Side-chain changes in a minibinder modelled against tumor necrosis factor

The target is tumor necrosis factor from Galeoidea, possibly a single domain of it: MGFENESIVIPVAGFYYVYSQVAFVGVNCSKDSLVLESKILYKSPRYDMNLRLELMEVTESVCESANARLKWHRSLRQGGVFRLEKGTHLSVKISPRDKAEMESHKTYFGAFKLQ

The starting design is a minibinder of 91 residues: GPKPEDFIFVPALSPEEMEEFLALLDEAEAAPQEEYEEAMEKLLEFLGGGSPPPKEMFKMIASLPPEEFKEALEHMKALVRKFGGKLPFEN

Predicted complex (target, then binder):
């Protein structure tokens, strides 16, 4: 992935509601169960800006039944309130990336400052 | 209160969805103030189906005075164009 700017930069310090939804889809449950994962990560100017830390994480297991399923869907949704500094960088890390629907409005990231 | 730049929204969109979403944002920006809530609901319907983004953010945008409403929509369009329909992924 060759994004030049893969981070959102927080413009002013404050409390933010930060959220994401990542839609996953797949076919054929293989031998083992699969764990879907979505993390929101941050880099803060208060620390080493080379250090990327976890703000929040959601996981779900799929394919836990022994049944072969041709197609499955799962949406991983998360949100919370966090105090963020000006210059904080936010990004998203997901696994497995090849199961995520990246050209679908059902997948999104956002944040808005509360009072 | 919240300022236009305090609203951050980056949806994953195909090129066709991106055109549609940007057009909805243009339509909302041109709307009279009494239609701001309806315009935001149109965005939510486009985005959500059964699982929309948090409605509170869009309600807060709809409550902005006209100049700030337009600035918030311009900011959202800029983010969508900057990321080209992709999320801010960690490499």
């Amino acid at each position: 992935m060759g994004f030049e700017n893969e981070s959102i930069v927080i413009p002013v310090a404050g409390f933010y509601y930060v959220y994401s939804q990542v839609a996953f889809v797949g076919v054929n449950c293989s031998k083992d169960s699969l764990v879907l994962e979505s993390k929101i990560l941050y880099k803060s100017p208060r620390y080493d800006m080379n250090l990327r830390l976890e703000l929040m994480e959601v996981t779900e297991s799929v394919c836990e039944s022994a049944n072969a399923r041709l197609k499955w869907h799962r949406s991983l949704r998360q949100g919370g309130v966090f105090r963020l500094e000006k210059g904080t960088h936010l990004s998203v890390k997901i696994s497995p990336r090849d199961k995520a629907e990246m050209e679908s409005h059902k997948t999104y990231f956002g944040a808005f400052k509360l009072q | 209160g919240p300022k236009p730049e305090d609203f951050i929204f980056v949806p994953a969109l195909s090129p066709e969805e991106m055109e549609e979403f940007l057009a909805l944002l243009d339509e909302a920006e041109a709307a009279p103030q009494e239609e701001y809530e309806e315009a935001m609901e149109k965005l939510l319907e486009f985005l959500g189906g059964g699982s929309p983004p948090p409605k509170e953010m869009f309600k807060m945008i709809a409550s902005l005075p006209p100049e700030e409403f337009k600035e918030a929509l311009e900011h959202m369009k800029a983010l969508v164009r900057k990321f080209g329909g992709k999320l801010p992924f960690e490499n």

The site is mostly beta strand. Binder residues 7 to 10 pair through their backbone with the target strand running from Tyr108 to Lys113. The binder's third helix, around residues 52 to 60, covers an aromatic patch formed by target Tyr17, Tyr19, Tyr108 and Phe112. Its fourth helix and tail reach target Ile8, Val92 and their neighbors.

The structures and outcomes here all come from computation, and none from an assay. Each variant is built on the incumbent, the best design so far, and compared with it. Every change is in the binder.

The first variant combines phenylalanine 46 to histidine with methionine 57 to asparagine, and predicted binding is sharply reduced. Met57 lies against target Tyr19 and Phe112, whereas Phe46 only grazes target His105. The variant cannot be placed reliably on the target. A short, polar asparagine may cover the aromatic patch poorly, but the histidine could also disturb the binder's second helix.

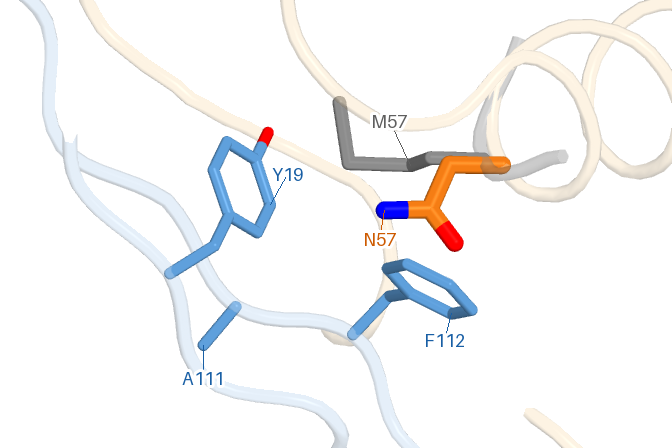
Methionine 57 to asparagine near target Tyr19, Ala111 and Phe112, with the variant laid onto the earlier pose (old side chain gray, new orange, target residues blue). Here and below, any dashes link polar atoms that lie close in one sampled model; the description keeps to bonds found in a majority of the models.

Phenylalanine 9 to valine, together with alanine 12 to serine, is predicted to be strongly deleterious. Phe9 extends from the binder's strand to target Tyr19 and Tyr108. Ala12, just past the strand, rests on target Met102 and Thr107 and hydrogen bonds to the target backbone. No dependable complex emerges, and either the lost ring or the added hydroxyl could be responsible.

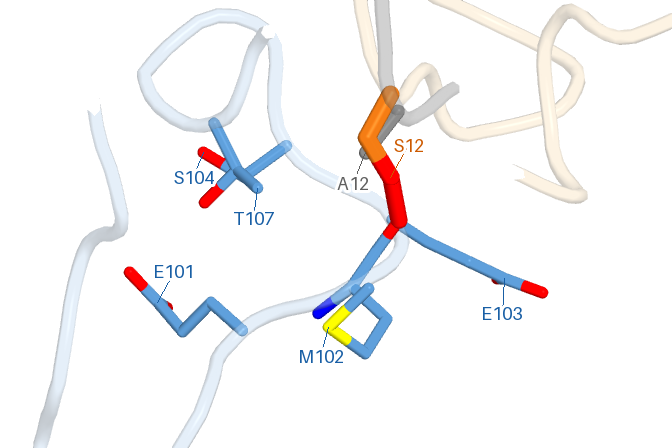
Alanine 12 to serine, with target Met102, Glu103, Ser104 and Thr107.

Changing phenylalanine 83 to serine is predicted to destabilize the complex considerably. From the fourth helix, the ring leans on target Glu6 and Ile8, while serine keeps no consistent contact. Binder Glu56 also loses target Phe112. The likely explanation is that a small polar group cannot replace the ring's broad nonpolar surface.

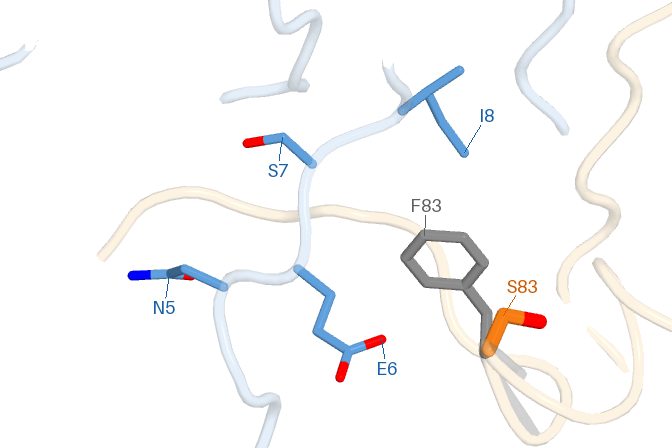
Phenylalanine 83 to serine, with target Asn5, Glu6, Ser7 and Ile8.

Proline 54 to leucine is predicted to be neutral. In the third helix, the proline touches target Tyr17 and Tyr19; leucine touches Tyr19 and Tyr108 instead. Binder Pro53 takes over the proline's old partners, while binder Pro52 loses its hydrogen bonds to target Arg77 and Tyr108. The gains and losses appear to cancel, and Pro54 stays.

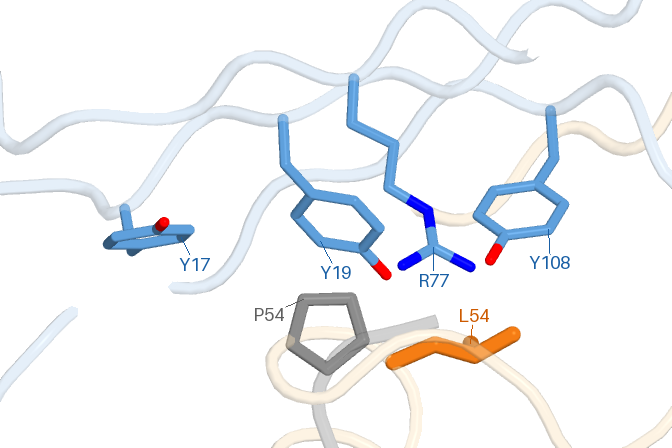
Proline 54 to leucine, with target Tyr17, Tyr19, Arg77 and Tyr108.

With leucine 13 to lysine, the design ranks far lower. Leu13 sits in the loop after the binder's strand, against target His105, and the lysine variant has no trustworthy docked arrangement. A charged, flexible chain may be a poor substitute for leucine against the histidine ring, or in supporting the loop.

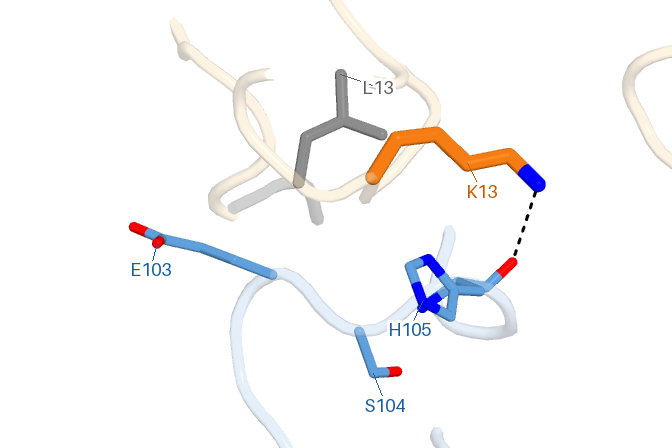
Leucine 13 to lysine, with target Glu103, Ser104 and His105.

Proline 54 to histidine is computed to be highly unfavorable. Like leucine, histidine reaches target Tyr19 and Tyr108, and it adds a hydrogen bond to Tyr19. Its neighbors rearrange in much the same way, so the contacts do not explain the gap. A flat, polar ring may suit the space between the tyrosines less well than an aliphatic group.

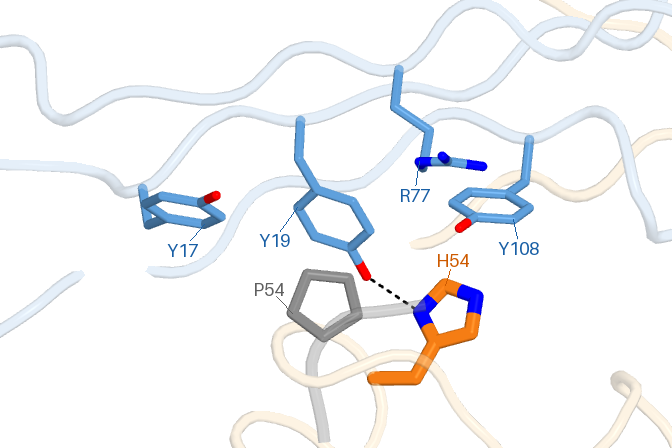
Proline 54 to histidine, with target Tyr17, Tyr19, Arg77 and Tyr108.

The next variant has alanine 12 to leucine and serine 51 to glycine, and predicted binding is greatly reduced. Leu12 keeps the alanine's contacts and adds target Glu103. Gly51 retains a backbone hydrogen bond to target Tyr108 but loses the serine's bonds to target Arg77. Crowding at 12 and a looser loop at 51 are both plausible causes.

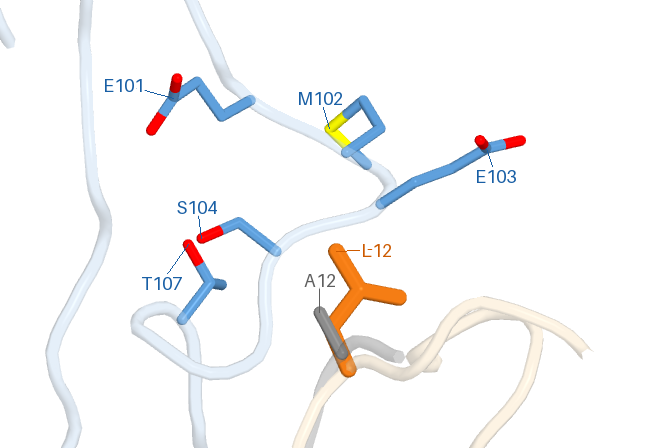
Alanine 12 to leucine, with target Met102, Glu103, Ser104 and Thr107.

Glutamate 5 to lysine is predicted to be beneficial. The glutamate, in the loop before the binder's strand, lies against target Pro11, which the lysine hardly reaches. Binder Pro2 gains a contact with target Gln115. Reversing the charge may let the binder's N terminus settle differently, though the contacts offer little explanation. This variant becomes the incumbent.

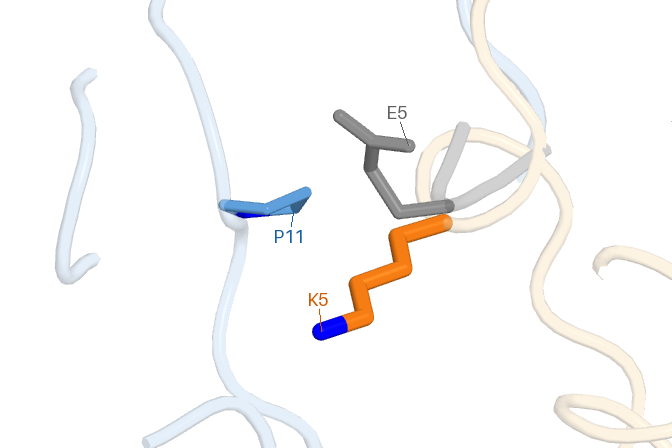
Glutamate 5 to lysine, with target Pro11.

Proline 54 to valine, paired with methionine 57 to glutamine, ranks higher. Valine trades target Tyr17 for Tyr108 and keeps Tyr19. Glutamine preserves the methionine's contact with target Phe112 and adds a hydrogen bond to Tyr19. It has roughly methionine's reach, with an amide suited to a tyrosine hydroxyl. Binder Ile8 also gains target Phe109. Neither change can be credited alone, and both join Lys5 in the new incumbent.

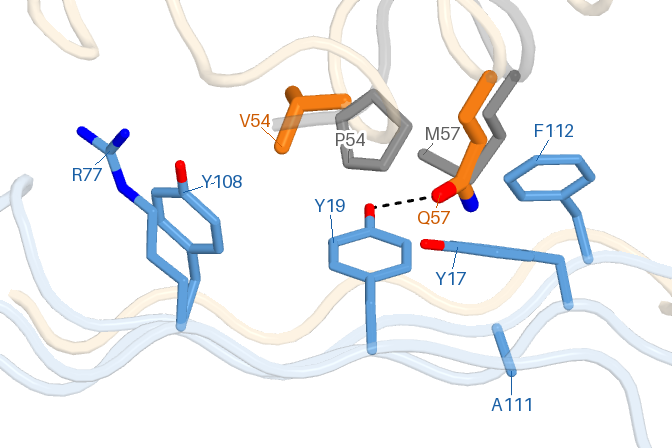
Methionine 57 to glutamine and proline 54 to valine, with target Tyr17, Tyr19, Tyr108 and Phe112.

Glutamate 56 to tryptophan leaves predicted binding essentially unchanged. The glutamate, on the third helix, touches target Phe112, and the indole spreads over Tyr17 and Leu114 as well. Binder Ile8, however, loses target Phe109. The extra nonpolar coverage brings no net gain, and the incumbent stands.

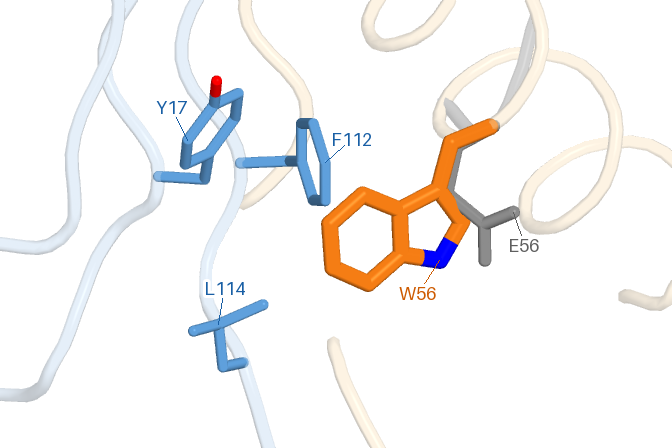
Glutamate 56 to tryptophan, with target Tyr17, Phe112 and Leu114.

Phenylalanine 46 to glutamate, with asparagine 91 to leucine, is predicted to be deleterious. Position 46 stays at the fringe of target His105. The terminal Asn91 touches target Asn5 and hydrogen bonds through its backbone to target Arg52, whereas leucine only brushes Arg52, Lys93 and Arg97. That charged surface seems a poor home for leucine, although the glutamate could also weaken the binder's own fold.

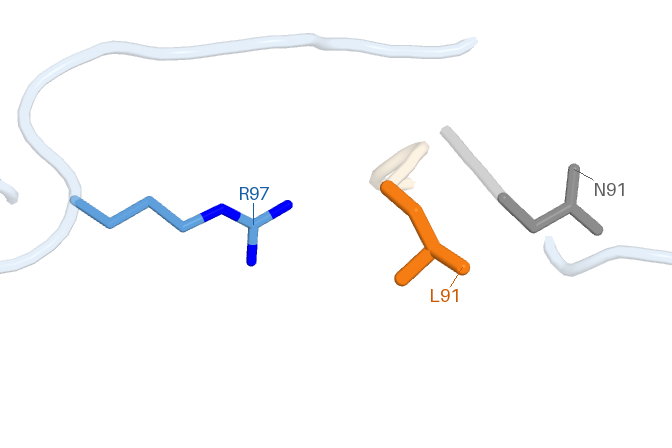
Asparagine 91 to leucine near target Arg97, with the old binder laid onto the new pose.

For proline 53 to leucine, predicted binding is reduced. Both residues contact target Tyr17 and Tyr19, and binder Gln57 even gains a hydrogen bond to the backbone of target Ala111. The contacts therefore do not account for the loss. Proline's rigid ring may help set the start of the third helix.

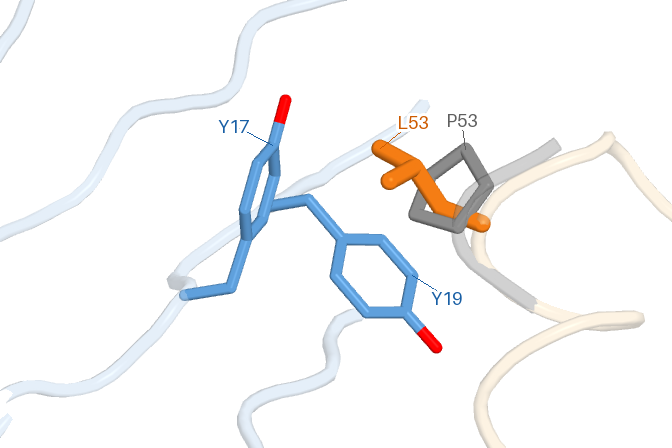
Proline 53 to leucine, with target Tyr17 and Tyr19.

Glutamate 17 to arginine is computed to be neutral. From the binder's first helix, either side chain hydrogen bonds to target His105. Histidine can donate or accept a hydrogen bond, which may be why opposite charges serve about equally. Glu17 is retained.

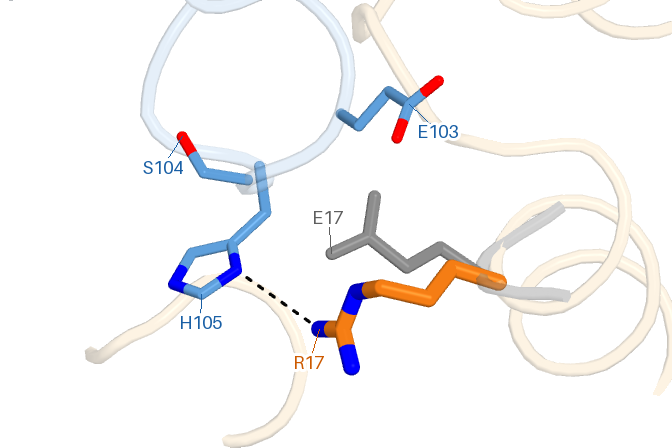
Glutamate 17 to arginine, with target Glu103, Ser104 and His105.

Combining phenylalanine 9 to tyrosine with glutamine 57 to asparagine ranks far lower. In the incumbent, Phe9 meets target Tyr108, and Gln57 bridges target Tyr19 and Phe112. The variant's position on the target is too uncertain to interpret. Asparagine is a methylene shorter than glutamine and may not reach both partners, but the new hydroxyl at 9 could also contribute.

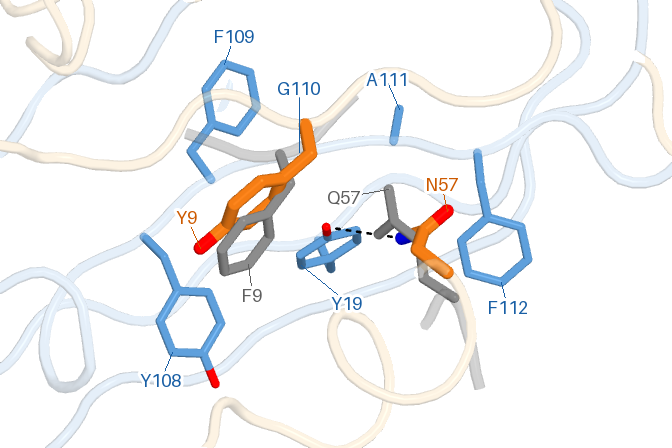
Glutamine 57 to asparagine and phenylalanine 9 to tyrosine, with target Tyr19, Tyr108, Phe109 and Phe112.

Phenylalanine 7 to tyrosine, alongside phenylalanine 89 to tyrosine, leaves predicted binding about where it was. Tyr7 keeps the contact with target Phe112. In the binder's tail, Phe89 lies among target Ile94, Arg97 and Met102; tyrosine gives up Ile94 and Met102, touches Val92 and hydrogen bonds to Arg97. Polar contact may be compensating for lost nonpolar contact. Neither change is kept.

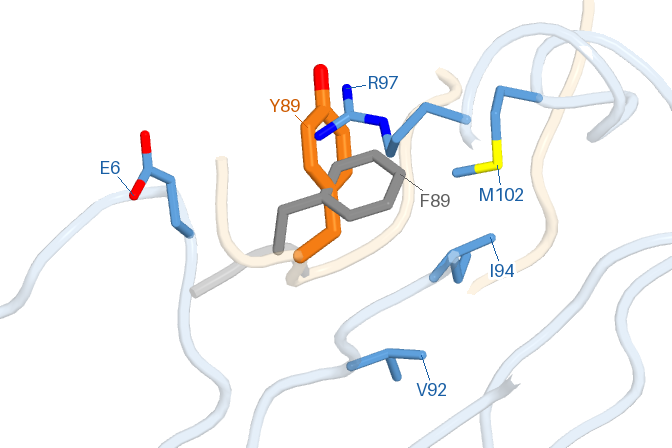
Phenylalanine 89 to tyrosine, with target Val92, Ile94, Arg97 and Met102.

On its own, phenylalanine 9 to tyrosine is computed to be unfavorable. The ring still meets target Tyr108, but its hydroxyl finds no hydrogen bond on the target, which may make it costly to bury. The loss is smaller than when Asn57 accompanies it, suggesting that the asparagine adds a penalty of its own.

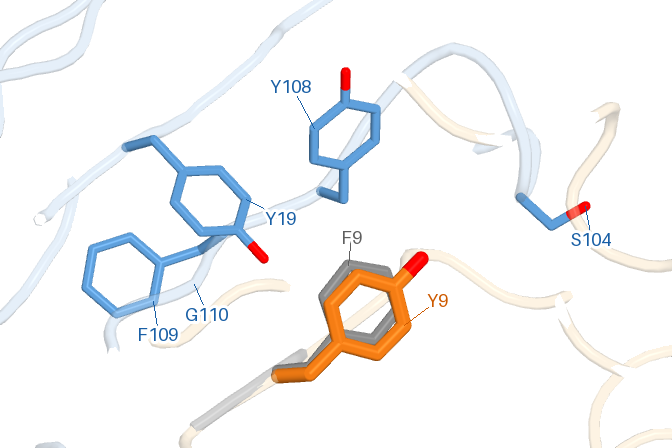
Phenylalanine 9 to tyrosine, with target Tyr19, Tyr108, Phe109 and Gly110.

Serine 51 to leucine, plus glycine 85 to methionine, is predicted to destabilize the complex markedly. Ser51 hydrogen bonds to target Tyr108 through both backbone and side chain, while leucine merely rests against it. Position 85 remains marginal to target Met102, but nearby binder Pro88 loses its packing with target Val92 and Phe109. The missing hydrogen bonds, or a tail distorted by replacing glycine, could each explain this.

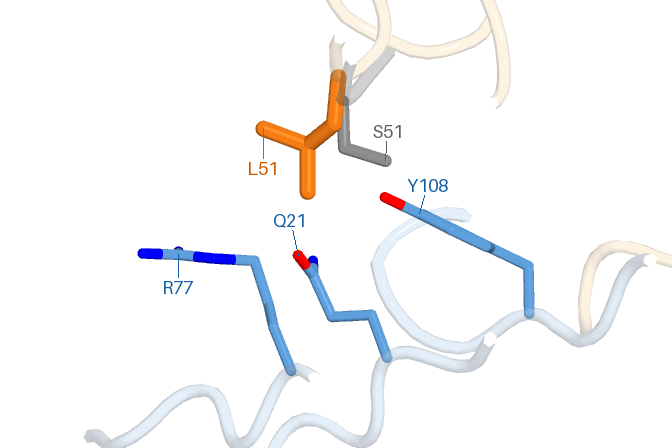
Serine 51 to leucine, with target Gln21, Arg77 and Tyr108.

Predicted binding is severely reduced by phenylalanine 89 to glutamate. The ring occupies the space among target Ile94, Met102 and Arg97, and with glutamate no credible binding mode is found. A carboxylate might seem a good partner for the arginine, but this result and the tolerated tyrosine suggest that a large ring matters more.

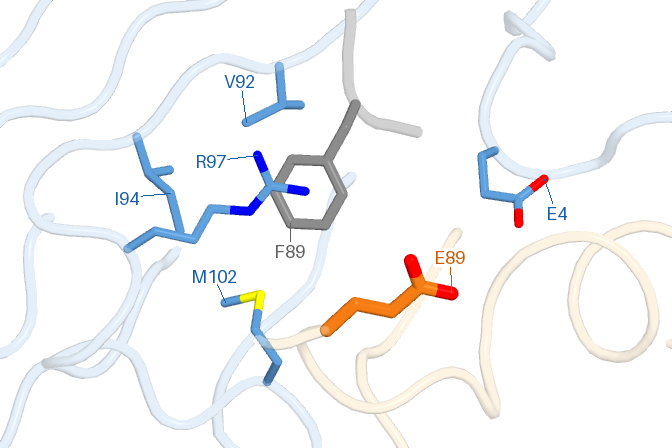
Phenylalanine 89 to glutamate, laid onto the earlier pose, with target Val92, Ile94, Arg97 and Met102.

Lysine 86 to asparagine ranks about level with the incumbent. The lysine, in the binder's tail, forms a salt bridge with target Glu103, whereas asparagine just skims target Met102. The bridge seems to contribute little, as is common for ion pairs near solvent. Lys86 stays.

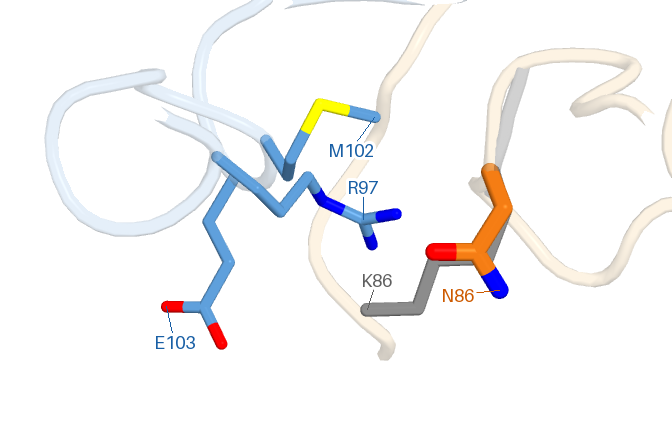
Lysine 86 to asparagine, with target Arg97, Met102 and Glu103.

The best design overall carries glutamate 5 to lysine, proline 54 to valine and methionine 57 to glutamine. It ranks far higher than the start, with a confidently predicted interface: GPKPKDFIFVPALSPEEMEEFLALLDEAEAAPQEEYEEAMEKLLEFLGGGSPPVKEQFKMIASLPPEEFKEALEHMKALVRKFGGKLPFEN

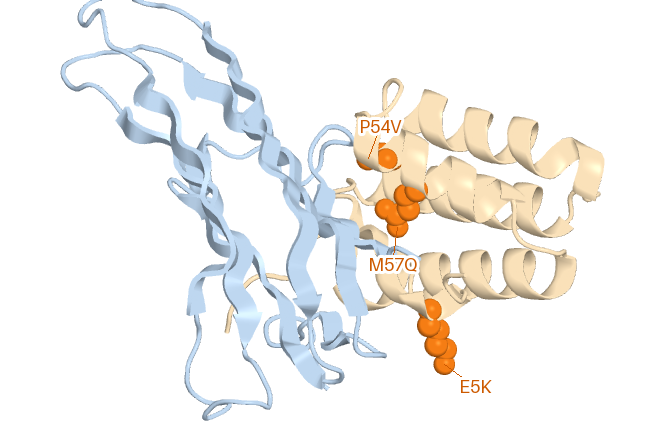
The final complex, with the target pale blue, the binder pale orange and the side chains that differ from the start as orange spheres.

The predictions favor a binder that pairs a strand with target residues 108 to 113 and covers the nonpolar surfaces on either side. Among binder positions, they favor phenylalanine at 9 against target Tyr108, phenylalanine at 83 against target Ile8, an aromatic ring at 89 beside target Arg97, and leucine at 13 against target His105. Over the target's aromatic patch, they favor proline at binder position 53 and the pairing of valine at 54 with glutamine at 57. Lysine is preferred to glutamate at 5. Alanine at 12 and serine at 51 are prudent to keep, though neither is tested alone.

The predictions argue against tyrosine at binder position 9, lysine at 13, leucine at 53, histidine at 54, serine at 83, glutamate at 89 and probably asparagine at 57. Positions 17, 56 and 86 tolerate the substitutions tried. An added contact or hydrogen bond does not by itself promise better predicted binding here; the side chain's size and polarity also have to suit the surface it covers.